# Reshaping a minibinder against type III pantothenate kinase

The target is type III pantothenate kinase from Pseudomonadota.

Target sequence: MTTLLIDAGNSRLKWASFSKGQRSPQQAWPYGEHLPQTGVLLHLQTLLAQQSVERIILVHVLGAAFTEALEAFCAQQAVGLSVVQAQAGVYGLELAYPNPAQFGADRFVGLLAVRKLLGSQAAILIDCGTAVTVDALQADGKHLGGVILPGLQLLSDALIHRTQAAHMSATPFEQAKVFNNNTLQSMGSGCLLSLVGALEGIGTRMQEQMTEPAQILLCGGDTELLTNHLRLAHLAYPEALMEGLVYVAEQEACKL

Starting minibinder: EVIPATDESKEKVLEFARENKDKVNVYVDKKDREFRIRLLKGATPEQEEEYKAFIRELKEEARR

Computed backbone of the complex, before any changes:
């Protein structure tokens, strides 16, 4: 009796198995040359062939038409499907967005992860994926809103697009320093340090407007790159969104 | 400091992080099922002693 937890992003499908109250380590499978929608369905076919799945709990950012395709796929496979969407007034959360449909479903799962991991603490969630999102949540469950900014690769891509660096295969983020002696390292350091500096400034401004001290939760694929450069104290939990999906699984089980 | 992740140690580490959110970084390592815990600069001698005692307690529990 296995529940499959899916975070289908623009670049890769992240997944974990949840069974008997335990979650497997997250895996991340790129879509390769496939469009994201095609890549997700191909990866799901592989996962369903590898294990006996009773249901899928899934969050994605790939559009409403894709939700319909997922429903059809899961019906054909005789597998239960729950697609997580942002909703006001559920799980003890009040969303800052007047229209919850405009709040990203992945950001909503992130708020659920905050509640599972931090309880009733005020929090600032930093999710470092393709885009970086920062969202503030008060202890009483009031989401104050947040910001969206480019992630490391998007920052690098913008520079490469506008410069003569197109021959380079990878931007080096891991050894960022303020003084560099070649263009590629200068770009990598600038992207990483500017992102960290922005996050420090945003976090400080948010904290000044919150009613109590917040714990910072850092998550997402670039967590390991950022955690040693971010000077604000934080909990770094790269797989936090999977804990948000576990929270959904637990809440649905309690209704039975 | 590197601590093995169990259900018991996870709860204690997360609680310690919540109680010390301005002075302690915690990294949850998904691959090796361990925590990396670090005291930040600016901690008082009292905070440093509390941190060391917490780490010692976790390490002794992991040996049981």
């Amino acid at each position: 009796m296995t529940t499959l937890l899916i975070d289908a992003g623009n670049s890769r499908l992240k997944w974990a198995s949840f069974s008997k109250g335990q979650r497997s380590p997250q895996q991340a499978w790129p879509y390769g040359e496939h469009l994201p929608q095609t890549g997700v369905l191909l990866h799901l076919q592989t996962l369903l062939a590898q294990q006996s799945v009773e249901r899928i709990i899934l969050v994605h950012v790939l559009g409403a038409a894709f939700t319909e395709a997922l429903e059809a796929f899961c019906a054909q496979q005789a597998v239960g499907l729950s697609v997580v969407q942002a909703q006001a007034g559920v799980y003890g959360l009040e969303l800052a967005y007047p229209n919850p449909a405009q709040f990203g479903a992945d950001r909503f799962v992130g708020l659920l992860a905050v509640r599972k991991l931090l309880g009733s603490q005020a929090a600032i969630l930093i999710d470092c994926g393709t885009a970086v999102t920062v969202d503030a949540l008060q202890a009483d469950g009031k989401h104050l809103g947040g910001v969206i900014l480019p992630g490391l690769q998007l920052l690098s891509d913008a520079l490469i697009h506008r410069t003569q660096a197109a021959h380079m295969s990878a931007t080096p983020f891991e050894q960022a320093k303020v003084f560099n002696n070649n263009t590629l390292q200068s770009m990598g350091s600038g992207c990483l340090l500017s992102l960290v500096g922005a996050l420090e400034g945003i976090g400080t401004r948010m904290q000044e407007q919150m009613t109590e001290p917040a714990q910072i939760l850092l998550c997402g694929g670039d967590t390991e790159l950022l955690t040693n450069h971010l000077r604000l104290a934080h909990l770094a939990y790269p797989e936090a969104l999977m804990e948000g999906l576990v929270y959904v699984a637990e809440q649905e089980a309690c209704k039975l | 400091e590197v601590i093995p992740a169990t259900d018991e140690s996870k709860e204690k580490v997360l609680e310690f992080a919540r109680e010390n959110k301005d002075k302690v970084n915690v990294y949850v390592d998904k691959k090796d099922r361990e925590f990396r815990i670090r005291l930040l600069k600016g901690a008082t001698p009292e905070q440093e002693e509390e941190y060391k005692a917490f780490i010692r307690e976790l390490k002794e529990e992991a040996r049981r």

Every structure here is predicted, and every verdict on binding is computed from those models rather than measured.

## The paired strand and its neighbours

Step 1. Arg38Lys with Leu40Met, applied to the starting binder, is predicted to yield a tighter binder, which becomes the incumbent. Binder Arg38 only grazes target Thr227 and Asn228, and the lysine makes no lasting contact. In the nearby binder loop, Met40 rests against target Ala233 just as the leucine does. These contacts don't explain the gain, and neither mutation can be credited alone.

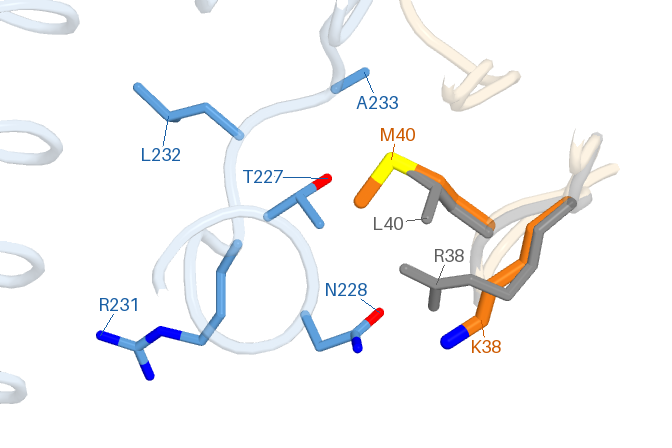
Leu40Met and Arg38Lys near target Thr227, Asn228 and Ala233, with old side chains in gray, new ones in orange and target residues in blue. The close-ups each come from a single predicted structure, whose polar contacts are dashed; the description keeps to bonds found in a majority of the models.

Step 2. Tyr27Ile plus Val28Gln, set against the incumbent, is predicted to be far worse and is dropped. Both sit on the binder's second strand, which pairs with a target strand. Binder Tyr27 lies against target Glu224, Thr227, Ala236 and Pro238, while Val28 shares a backbone hydrogen bond with target Ala236 and touches Tyr237. The variant cannot be placed reliably, so its contacts are unknown. Losing an aromatic ring while making its neighbour polar plausibly undermines the pairing.

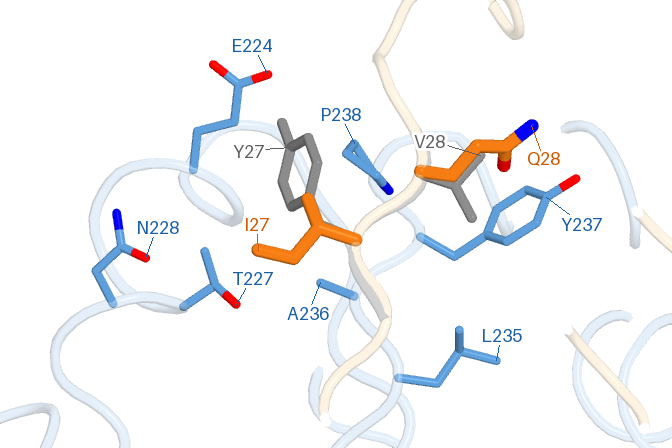
Tyr27Ile and Val28Gln with target Glu224, Thr227, Ala236, Tyr237 and Pro238.

Step 3. The Lys30Leu form is predicted to grip the target more tightly and is kept. This binder loop residue switches from target Pro238 to Tyr237, which binder Leu14 now touches too. Leucine suits an aromatic neighbour, so a better hydrophobic cluster is a likely reason. Elsewhere, binder Asp32 loses both a salt bridge to target Arg23 and an unfavorable approach to Glu239, and binder Lys21 loses its hydrogen bond to the backbone of target Pro213.

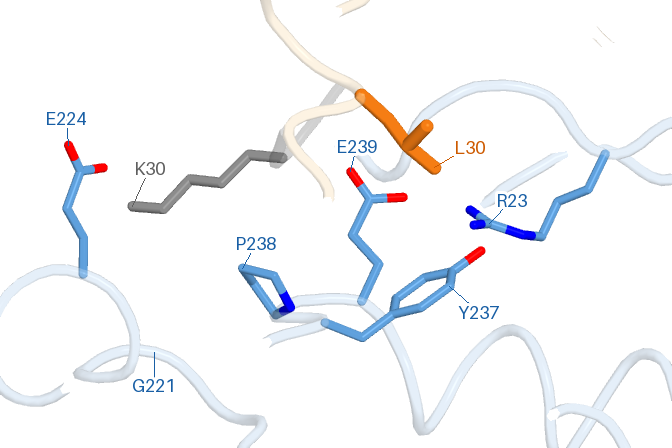
Lys30Leu beside target Tyr237, Pro238 and Glu239.

Step 4. Arg18Ser with Val26Met is expected to yield a much looser binder, so the incumbent stays. From the binder's first helix, Arg18 hydrogen-bonds to the backbone of target Leu117 and leans on Leu118 and Gln121. The much shorter serine manages only a hydrogen bond to that glutamine. Binder Met26 keeps the valine's backbone bonds to target His234 and Ala236, but both it and binder Leu14 lose contact with target Leu235. Either mutation could be responsible.

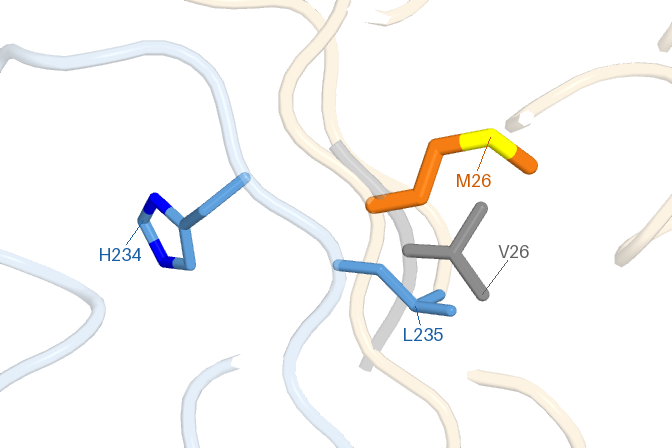
Val26Met next to target His234 and Leu235.

Step 5. Arg36Val versus the incumbent comes out far worse in the prediction and is discarded. Arg36, on the binder's third strand, forms a salt bridge with target Glu224, whereas the short, uncharged valine finds no stable partner. Binder Lys10 also loses its hold on target Tyr237, and binder Lys21 its contact with target Pro213. This suggests that the bridge helps seat the whole binder.

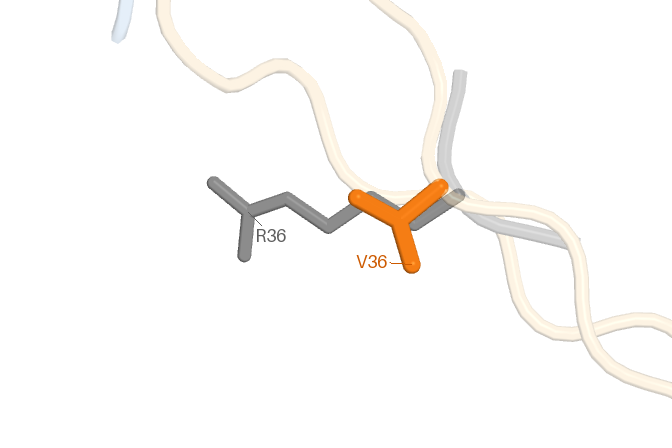
Arg36Val, with the old binder laid onto the new pose and no target residue close enough to draw.

Step 6. The Val26Pro form is predicted to grip far less tightly and is rejected. Binder Val26 hydrogen-bonds through its backbone to target His234 and Ala236, with its side chain against Leu235. The proline variant has no dependable binding geometry. Proline lacks an amide hydrogen and fits poorly within a paired strand, so it probably breaks the pairing.

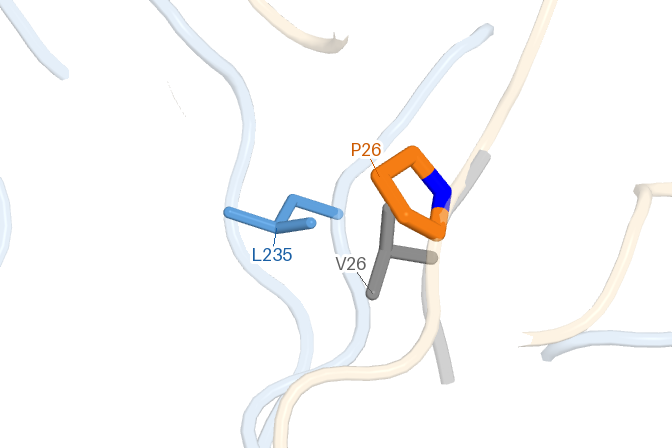
Val26Pro beside target Leu235.

## The rim and the scaffold behind it

Step 7. Lys10Glu, Lys21His and Asp32Arg, applied together, yield a binder modelled as tighter, and all three carry forward. In a binder loop, Arg32 gains a salt bridge to target Glu224, where the aspartate has no persistent contact. Binder Glu10 keeps the hydrogen bond to target Tyr237 but gives up the lysine's packing there and its salt bridge to Glu243. Binder His21 retains target Gln121, Pro213 and Gln215 as partners, losing Ala214.

The new bridge is an appealing explanation, though nothing isolates it. The gain comes even as binder Asp29 nears the like charge of target Glu224 and binder Tyr27 loses a hydrogen bond to that glutamate.

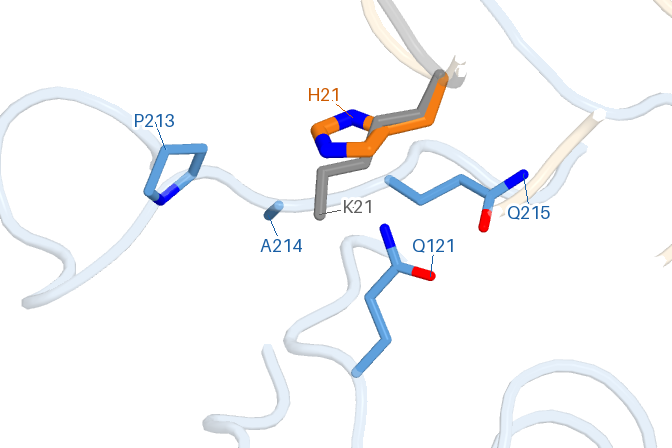
Lys21His among target Gln121, Pro213, Ala214 and Gln215.

Step 8. Val24Ala plus Phe54Val, compared with the incumbent, is predicted to be better and replaces it. Binder position 24, on the second strand, only brushes target Ala233 and His234 with either side chain. Position 54, in the binder's second helix, has no sustained target contact before or after. Binder Glu10 now settles against target Tyr237, so a subtle repositioning is possible, but the mutated residues' own contacts offer no explanation.

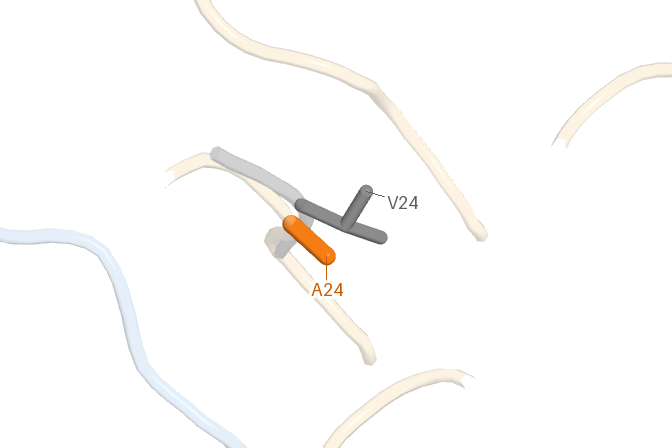
Val24Ala, with no target residue near enough to show.

Step 9. The Ser9Met, Glu48Lys form is predicted to grip less tightly and is not kept. These positions, in the binder's first and second helices, make no regular target contact in either form. Binder Glu10 stops packing against target Tyr237 and sits near the negative Glu243, while binder Leu14 picks up target Leu117. Charge repulsion may contribute, but the link to either mutation is indirect.

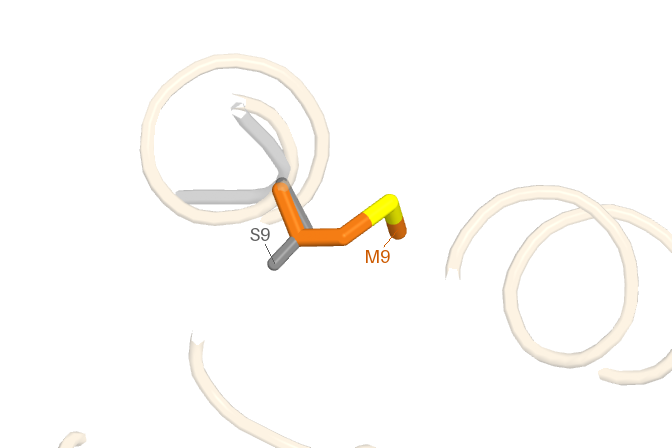
Ser9Met, with no target residue within drawing range.

Step 10. Ala24Gln, applied to the incumbent, is expected to yield a much looser binder, so alanine stays. Both residues merely skim target Ala233 and His234, and the contacts don't account for so large a drop. Since valine and alanine are both accommodated, this binder site may prefer a compact nonpolar side chain to a long polar one.

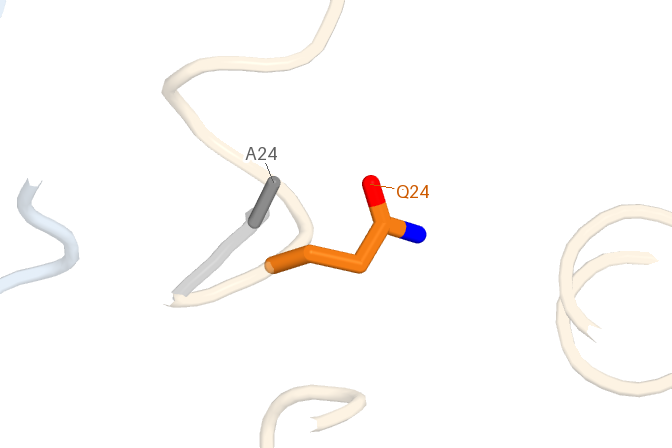
Ala24Gln, with no target residue close enough to appear.

## Around target Glu224

Step 11. Asp7Glu, Arg32His and Arg36Met, weighed against the incumbent, give a far worse prediction and are dropped. Asp7, in a binder loop, hardly meets target Gln22, but both binder arginines form salt bridges with target Glu224. No trustworthy complex emerges for the variant. Methionine is neutral and histidine mostly so, making lost charge pairing the likeliest cause, in line with Arg36Val.

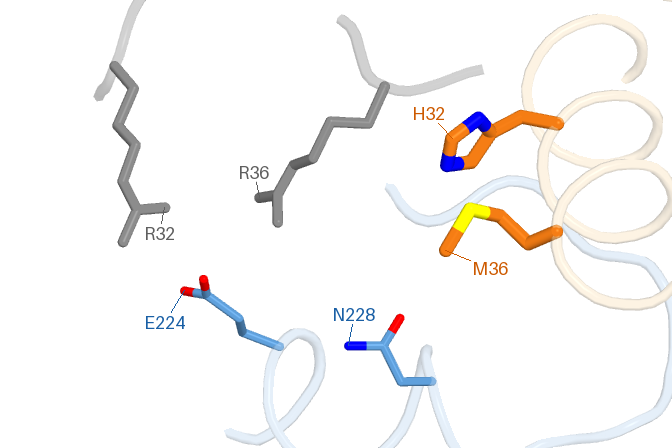
Arg36Met and Arg32His near target Glu224 and Asn228, with the variant laid onto the earlier design's pose.

Step 12. The Tyr27Ala form is modelled as gripping far less tightly, and the tyrosine is retained. Its ring spreads across target Thr223, Glu224, Thr227, Ala236 and Pro238, whereas alanine scarcely reaches Ala236. The salt bridge from binder Arg36 to target Glu224 also disappears. Unlike step 2, this isolates the tyrosine, which appears both to cover the surface between the target's helix and strand and to support the neighbouring charge pair.

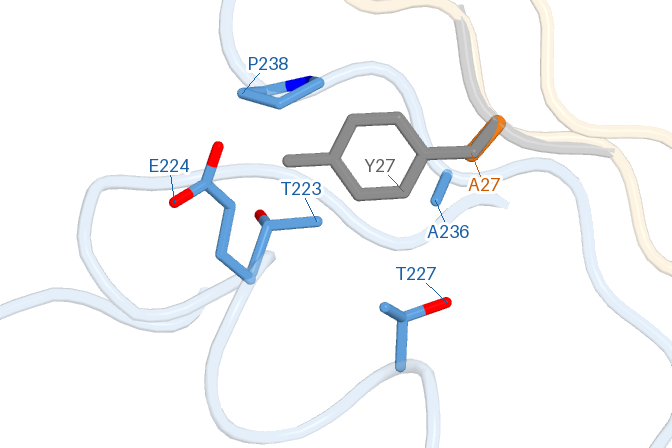
Tyr27Ala against target Thr223, Glu224, Thr227, Ala236 and Pro238.

## The outer edges and the helix face

Step 13. His21Ser with Asn25His is predicted to yield a binder about equivalent to the incumbent, which stays. Binder Ser21 keeps the contact with target Gln215 but loses Pro213. Binder Asn25 hydrogen-bonds to target His234, including its backbone. His25 gives up that backbone bond, but still bonds to target His234, rests against it and adds a hydrogen bond to Thr227. Binder Ala24 also gains a backbone bond to target His234, and binder Met40 reaches target Arg231. The gains and losses may simply cancel.

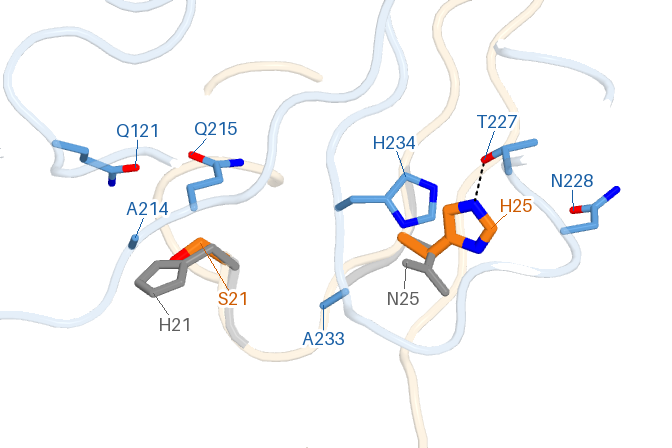
His21Ser and Asn25His with target Gln215, Thr227 and His234.

Step 14. Arg33Lys versus the incumbent is computed to be about the same and is not adopted. Neither residue, on the binder's third strand, engages the target consistently. The swap also preserves the positive charge, which fits the neutral result.

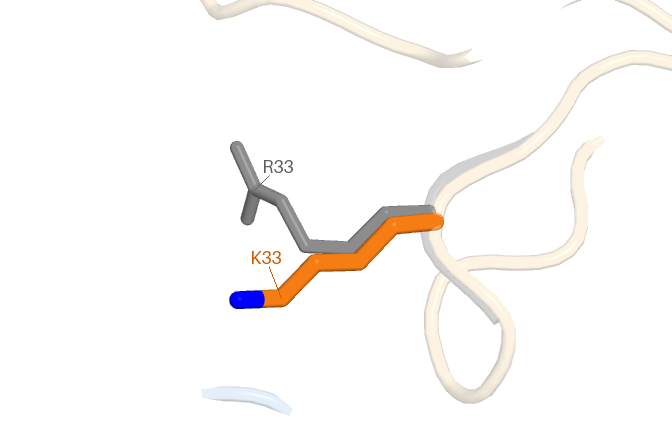
Arg33Lys, with no target residue near enough to include.

Step 15. The Glu1Met, Glu50Ala form is predicted to grip more tightly and becomes the incumbent. These sites, on the binder's first strand and second helix, hold no stable contact with the target before or after, so the contacts leave the gain unexplained. Removing two negative charges might suit a site containing target Glu224, Glu239 and Glu243, but that is conjecture.

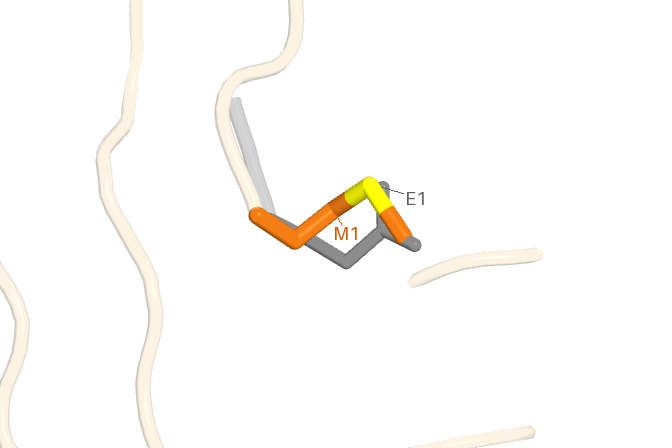
Glu1Met, with no target residue close enough to display.

Step 16. Leu14His, applied to this binder, is expected to yield a much looser one and is rejected. From the binder's first helix, Leu14 nestles against target Leu235 and Tyr237, while histidine keeps only the tyrosine. Binder Glu10 loses its packing against target Tyr237, and binder Arg18 loses its contacts with target Leu117 and Leu118. A polar ring in this hydrophobic spot probably unsettles the helix face.

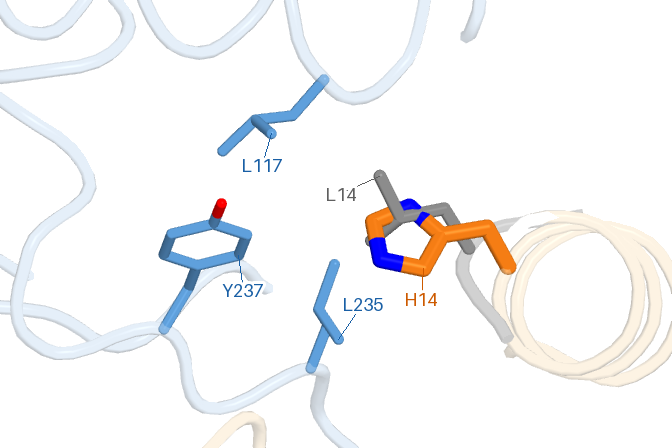
Leu14His near target Leu117, Leu235 and Tyr237.

## The whole interface

The best design is the incumbent from step 15, predicted to bind far better than the start. It carries Glu1Met, Lys10Glu, Lys21His, Val24Ala, Lys30Leu, Asp32Arg, Arg38Lys, Leu40Met, Glu50Ala and Phe54Val.

Final sequence: MVIPATDESEEKVLEFARENHDKANVYVDLKRREFRIKLMKGATPEQEEAYKAVIRELKEEARR

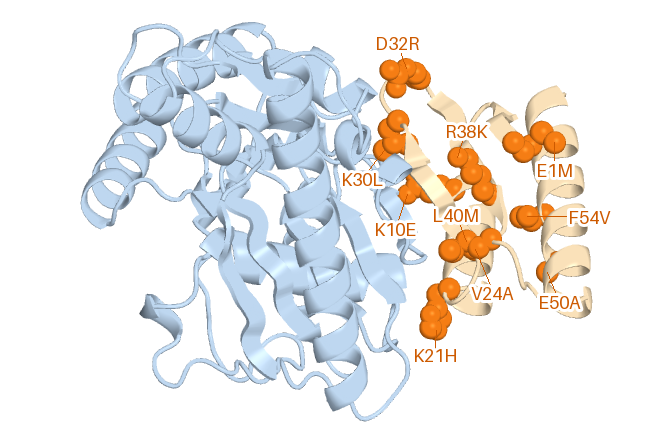
The final complex, with the target in pale blue, the binder in pale orange and side chains that differ from the start as orange spheres.

The predictions favor a binder strand whose Val26 and Val28 pair through their backbones with the target strand at His234 and Ala236. Around that pairing they favor a large aromatic, tyrosine, at binder position 27, and leucines at 14 and 30 to cover target Leu235 and Tyr237 between them. Target Glu224 is best met by a long positive side chain at binder position 36, and possibly another at 32. Binder Arg18 appears useful for reaching target Leu117 and Leu118, although it is never changed alone.

The models disfavor proline at binder position 26, glutamine at 24, histidine at 14, trimming away the ring at 27 and removing the charge at 36. There is more freedom at binder position 33, and at 21 and 25 when changed together, where the substitutions tried leave predicted binding about the same.